Mutations in a minibinder directed at a bacterial thiamine pyrophosphate-binding protein

The starting design was a 66-residue minibinder that laid its second and third helices, and the loop between them, against a mostly helical patch of a bacterial thiamine pyrophosphate-binding protein. All structures and binding effects described here were computed, not measured.

Target sequence: MTTTVGQYLLDRLKDYGVRHVFGVPGDYNLEFLDLIEDDPGLEWVGNCNELNGAYASDGYGRINSMAALVTTFGVGELSAINGVAGSYAESVPVVKIVGMPSRNASINRRYMHHTLGDGEFMKFYDMYRAITVARTVLNKQNAKSEIDRVLAECALHKKPVYIGIPADVAHLSIDVSTPMIYKPKSDKKS

Starting binder: SQEERLRRARELLEDAREVLRNLPESDPEAREMVETMIQVIENQIAMGGRFEAIYDFQAELLEDYR

Computed backbone of the complex, before any changes:
């Protein structure tokens, strides 16, 4: 069976009980938002700003098995951070989904970054390390395994996770013919 | 301690305000980022200065705008 990266993520979110997706549209998440709006099993719930979206997702995740929050790259990640940090501190399972610049734009910036520094694209990803239990940035090759892993970690630990989706990745076709159920390792054993 | 975390957050807030004062009005993208940092730090202070590890990353990000 084939699907798209974005649709695979939405299908797995629905498997975990997500029916509403909160967030704010931005330049890098519009194609992913189209998938949400086209999905009859999901309702997009737009918010006034990213922090309000994070608070709404926190509330949803307290009464539901999982919540999903969609923001754009950079300012949107920064705007939402205190809300996601609160969800981490209080063990609320929020999936933070970030629309990121396309891979072509990121590649061009790498070649031009001799004057700016490549770390700028990963600074927001690194910032979320302190307030998530799993993080990933998707591509065609890793999408199935990383989506399965990160969502399972979110469900097991009931804490936020971070999934970055480059704008040109959401519609890429992937083969998901063999479903693999990821079983996360328990943190309580340590 | 919480007092130390609050002091660090207030220092970071003042640094961010100084960076914003030095940014040109012709760079609205940079100004928006630093304005957002200020709002985030203000909210962190209002919440008692929690999540100290975020301060280190915010400080690192702020250096890109000096």
């Amino acid at each position: 069976m084939t699907t798209t990266v974005g649709q695979y993520l939405l299908d797995r979110l629905k498997d975990y009980g997500v029916r509403h997706v909160f967030g704010v549209p931005g330049d890098y998440n519009l194609e992913f938002l189209d998938l949400i709006e086209d999905d009859p099993g999901l309702e997009w719930v737009g918010n006034c700003n990213e922090l309000n979206g994070a608070y709404a997702s926190d509330g949803y995740g307290r009464i539901n098995s999982m919540a999903a929050l969609v923001t754009t790259f950079g300012v949107g990640e920064l705007s939402a951070i205190n809300g996601v940090a609160g969800s981490y501190a209080e063990s609320v399972p929020v999936v933070k989904i970030v629309g990121m610049p396309s891979r072509n734009a990121s590649i061009n910036r790498r070649y031009m970054h001799h004057t700016l520094g490549d770390g700028e694209f990963m600074k927001f990803y690194d910032m979320y390390r302190a307030i998530t239990v799993a993080r990933t940035v998707l591509n065609k090759q890793n999408a199935k395994s990383e989506i399965d892993r990160v969502l399972a970690e979110c469900a097991l630990h009931k804490k936020p996770v971070y999934i970055g989706i480059p704008a040109d990745v959401a519609h890429l076709s992937i083969d998901v013919s063999t479903p693999m159920i990821y079983k996360p390792k328990s943190d309580k054993k340590s | 301690s919480q007092e130390e975390r609050l002091r660090r957050a207030r220092e970071l807030l003042e640094d961010a305000r100084e960076v914003l004062r030095n940014l040109p009005e012709s760079d609205p993208e940079a100004r928006e980022m630093v304005e957002t940092m200020i709002q985030v730090i203000e909210n962190q202070i209002a919440m008692g200065g929690r999540f100290e590890a975020i301060y280190d990353f915010q400080a690192e990000l702020l250096e890109d705008y000096r």

The binder's second helix ran along target residues Gly74 to Asn82, its loop reached target Ala85 to Ala89, and its third helix lay across target Ile81 and Lys123 to Met127. Each variant was compared with its parent, the best design up to that point.

The first variant, Phe51→Ser, replaced a loop residue that rested on target Ala85, Gly86 and Ala89. Predicted affinity fell sharply, and no reliable binding pose emerged. These small target residues probably leave a surface that a broad ring can cover and a short, polar serine cannot.

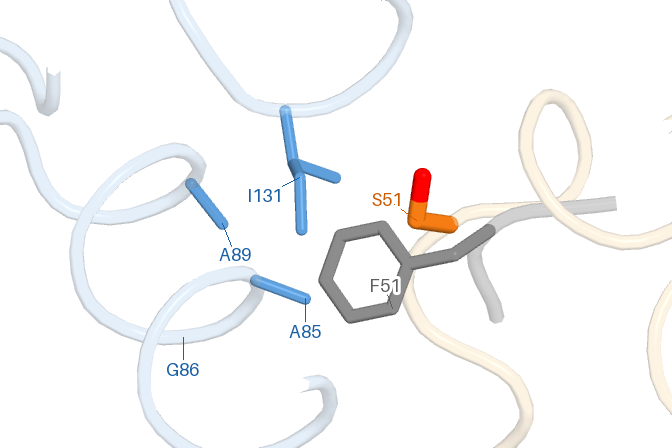
Phe51→Ser beside target Ala85, Gly86, Ala89 and Ile131, with the old side chain gray, the new one orange and target residues blue. Only one of the repeated predictions is pictured each time, with dashes for its possible hydrogen bonds; a bond that most other predictions lack is treated as absent in the text.

Phe51→Leu was next combined with Asn43→Leu, at a second-helix position that only grazed target Leu51 and Asn82. Predicted binding was lower, and the binder could not be placed with confidence. Leucine may be an incomplete substitute for the ring, but the mutations were not separated.

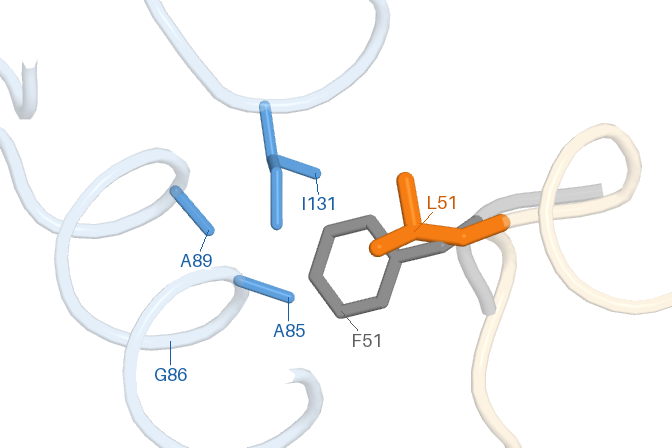
Phe51→Leu with target Ala85, Gly86, Ala89 and Ile131.

Val40→Phe enlarged a second-helix residue that lay against target Leu78 and hydrogen-bonded through its backbone to Asn82. Modelled affinity dropped steeply, leaving no dependable pose. A helix this close to the target probably had no room for a ring.

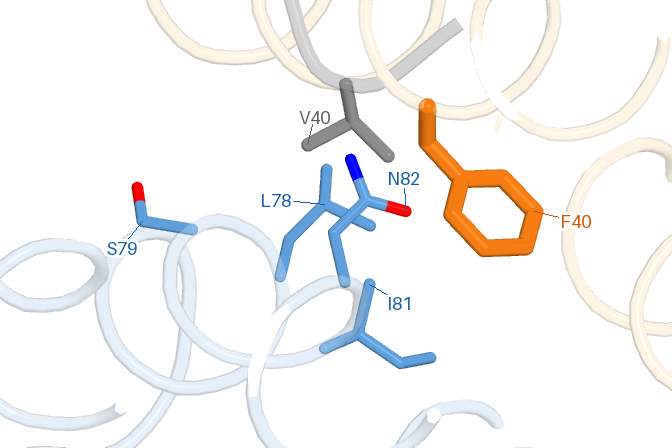
Val40→Phe with target Leu78, Ser79, Ile81 and Asn82.

Ile54→Met altered a third-helix residue in contact with target Ile81. Predicted affinity went up, and the variant became the parent. Methionine kept Ile81 and also reached Ile131, suggesting that its longer, flexible chain filled hydrophobic space beyond the reach of isoleucine.

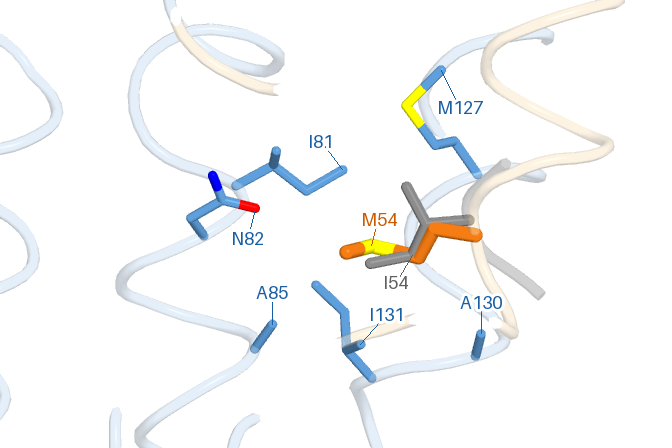
Ile54→Met with target Ile81, Asn82, Ala85, Met127, Ala130 and Ile131.

Asn43→Gln lengthened the side chain that skimmed target Leu51 and Asn82. The direction of predicted binding was upward, and the mutation was carried forward. Glutamine formed a hydrogen bond to Asn82, presumably because one extra methylene brought its amide within range.

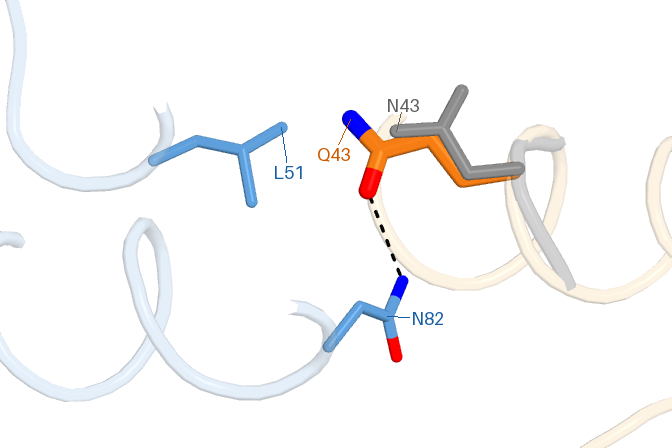
Asn43→Gln with target Leu51 and Asn82.

Met33→Ile and Thr36→Val were made together in the second helix. Methionine had touched target Gly74, Val75, Leu78 and Phe124, and threonine had touched Val75, Leu78 and Ser79. Interaction was predicted to be favoured, and both mutations entered the parent. Ile33 retained its partners except Leu78, while Val36 retained Leu78 and Ser79. The contacts therefore did not explain the gain, and neither mutation could take the credit alone. Exchanging threonine's hydroxyl for a methyl may have suited this largely nonpolar surface.

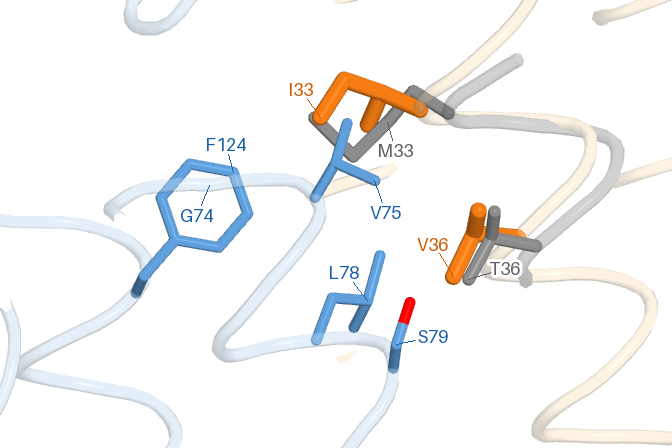
Met33→Ile and Thr36→Val with target Gly74, Val75, Leu78, Ser79 and Phe124.

Arg50→Met changed a loop residue that formed a salt bridge with target Glu90. The binder showed a large loss in predicted affinity, and the parent was kept. Methionine made no lasting contact with the target, which suggested that the positive charge mattered and that a long side chain alone was insufficient.

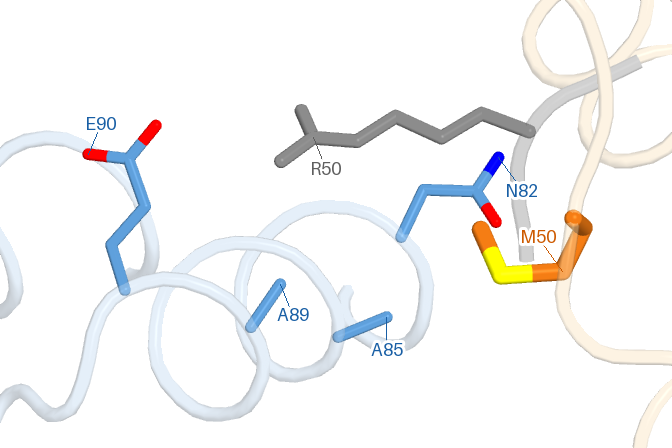
Arg50→Met with target Asn82, Ala85, Ala89 and Glu90.

Asp27→Met lay in the loop preceding the second helix, where aspartate had no persistent partner on the target. Computed binding was essentially steady, and the mutation was not adopted. Methionine did meet target Tyr111, but this peripheral contact was perhaps too exposed to contribute much.

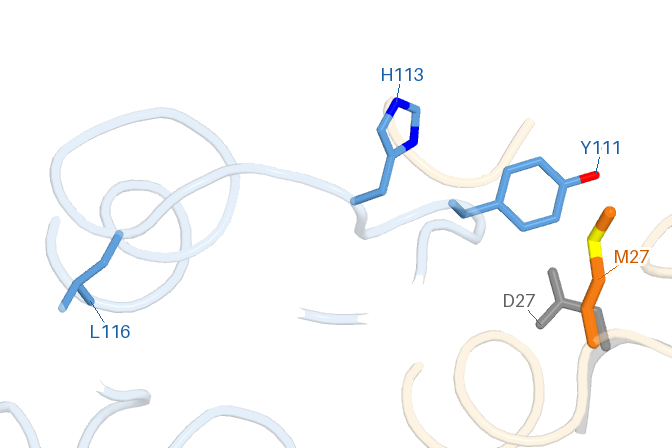
Asp27→Met with target Tyr111, His113 and Leu116.

Glu29→Gln removed a charge early in the second helix, from another residue without a regular target contact. Modelled affinity was roughly preserved, and the parent stood. Glutamine merely brushed target Thr115, consistent with a position at the margin of the interface.

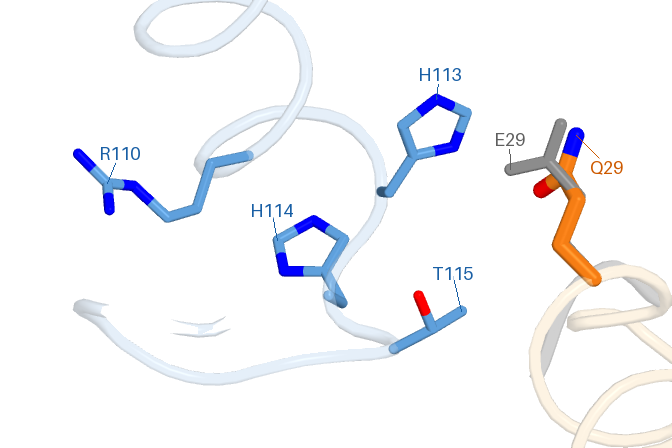
Glu29→Gln with target Arg110, His113, His114 and Thr115.

Ile33→Val shortened the residue lying on target Gly74, Val75 and Phe124, while Gln58→Lys added a charge where the third helix lightly touched Met127. Predicted affinity went down markedly, with no trustworthy pose. Thinner packing at position 33, a charge beside hydrophobic Met127, or both could have been responsible.

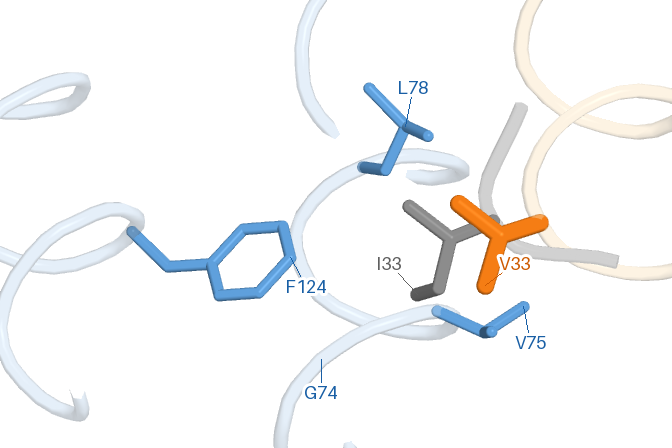
Ile33→Val with target Gly74, Val75, Leu78 and Phe124.

Glu29→Gln, at the unengaged position, was then paired with Leu61→Lys, which replaced a third-helix residue nestled against target Lys123, Phe124 and Met127. Predicted binding moved strongly downward, and no clear pose was found. Since Glu29→Gln alone had made little difference, the lysine was the likely cause. It would have put a positive charge on a hydrophobic patch and close to the like charge of Lys123.

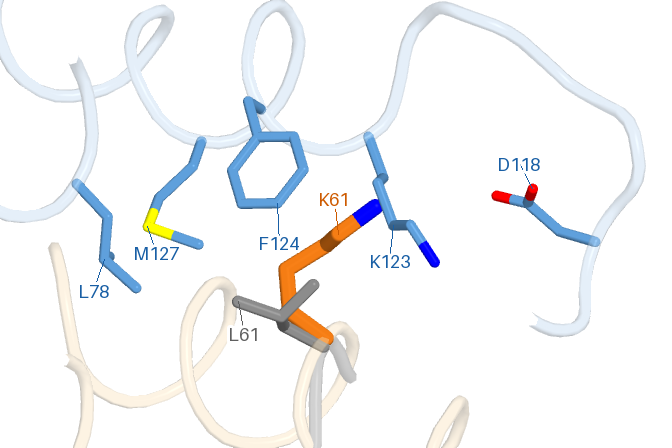
Leu61→Lys, laid onto the earlier design's pose, with target Leu78, Asp118, Lys123, Phe124 and Met127.

Asp27→Glu extended the free loop residue, and Glu32→Arg reversed the charge of a second-helix residue leaning on target Val75. Interaction was predicted to be largely unaffected, so neither was retained. Glu27 found no stable partner, and Arg32 still lay on Val75. That contact probably used the aliphatic stem common to glutamate and arginine.

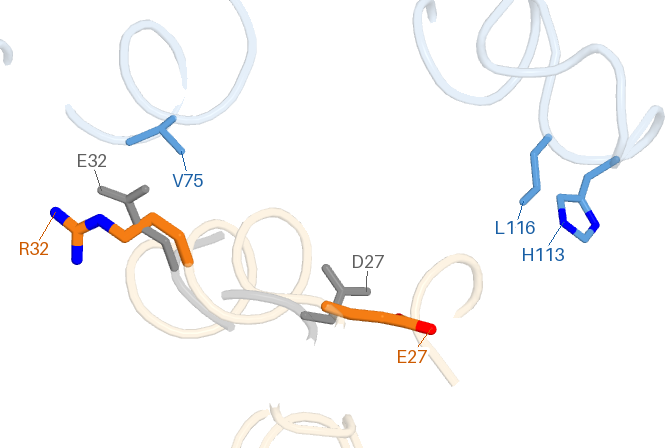
Glu32→Arg and Asp27→Glu with target Val75, His113 and Leu116.

Arg50→Gln replaced the partner of target Glu90, and Phe57→Pro replaced a third-helix ring covering target Asp126, Met127 and Ala130. The variant showed a severe loss in computed affinity and had no well-defined pose. Losing the charge could have sufficed, as with Arg50→Met, but proline would also have removed the ring's packing and probably distorted the helix.

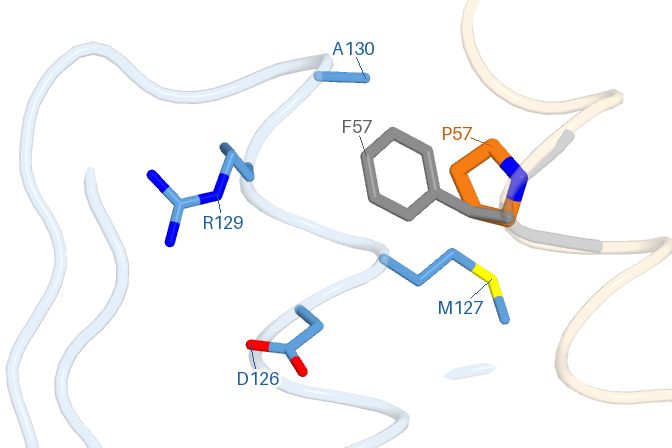
Phe57→Pro, laid onto the earlier design's pose, with target Asp126, Met127, Arg129 and Ala130.

Val36→Pro and Met37→Ile changed neighbouring second-helix residues that both contacted target Leu78, with Val36 also touching Ser79. Predicted binding was much lower, and the binder's placement was uncertain. Proline lacks the backbone NH needed in mid-helix and was a plausible culprit, although branched isoleucine might also have fitted poorly.

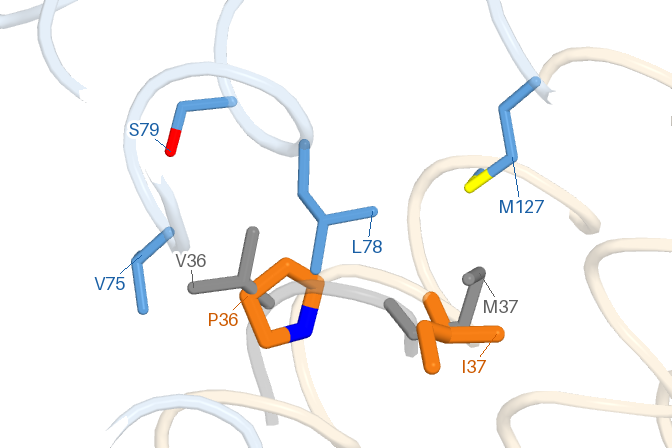
Val36→Pro and Met37→Ile with target Val75, Leu78, Ser79 and Met127.

Val40→Phe was combined with Tyr65→Gln. In this parent, Val40 contacted target Leu78 and Ile81 and kept its backbone bond to Asn82, while Tyr65, near the end of the third helix, scarcely reached Phe124. Modelled affinity fell heavily, again without a credible pose. This matched the earlier result for Val40→Phe alone, so little could be concluded about Tyr65→Gln.

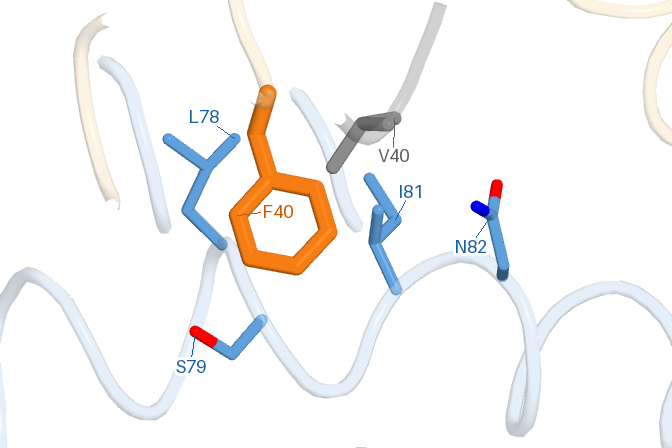
Val40→Phe with target Leu78, Ser79, Ile81 and Asn82.

The best design overall carried Met33→Ile, Thr36→Val, Asn43→Gln and Ile54→Met. Its interface was modelled with confidence, and its predicted binding was far stronger than that of the starting design.

Final binder: SQEERLRRARELLEDAREVLRNLPESDPEAREIVEVMIQVIEQQIAMGGRFEAMYDFQAELLEDYR

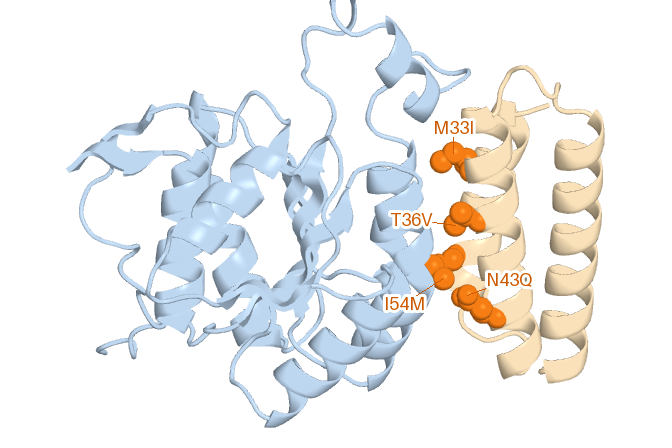
The whole final complex, with the target pale blue, the binder pale orange and side chains that differ from the start as orange spheres.

Taken together, the predictions favoured a close hydrophobic fit supported by a few polar contacts. Along target Gly74 to Ile81, they favoured compact nonpolar side chains: binder Ile33 and Val36 as a pair, and valine at position 40. They also favoured Phe51 over target Ala85 and Gly86, a long, flexible Met54 reaching Ile81 and Ile131, and a nonpolar Leu61 against Phe124 and Met127. Binder Met37 and Phe57 completed this surface, although neither was varied alone. The preferred polar partners were binder Gln43, which joined Gln44 in hydrogen-bonding to target Asn82, and a positively charged Arg50 opposite target Glu90.

Binder positions 27, 29 and 32 tolerated the changes tried but offered no predicted gain. The predictions argued against a bulky ring at position 40, a small polar residue at 51, an uncharged residue at 50, lysine at 61 and, less directly, proline within either contacting helix.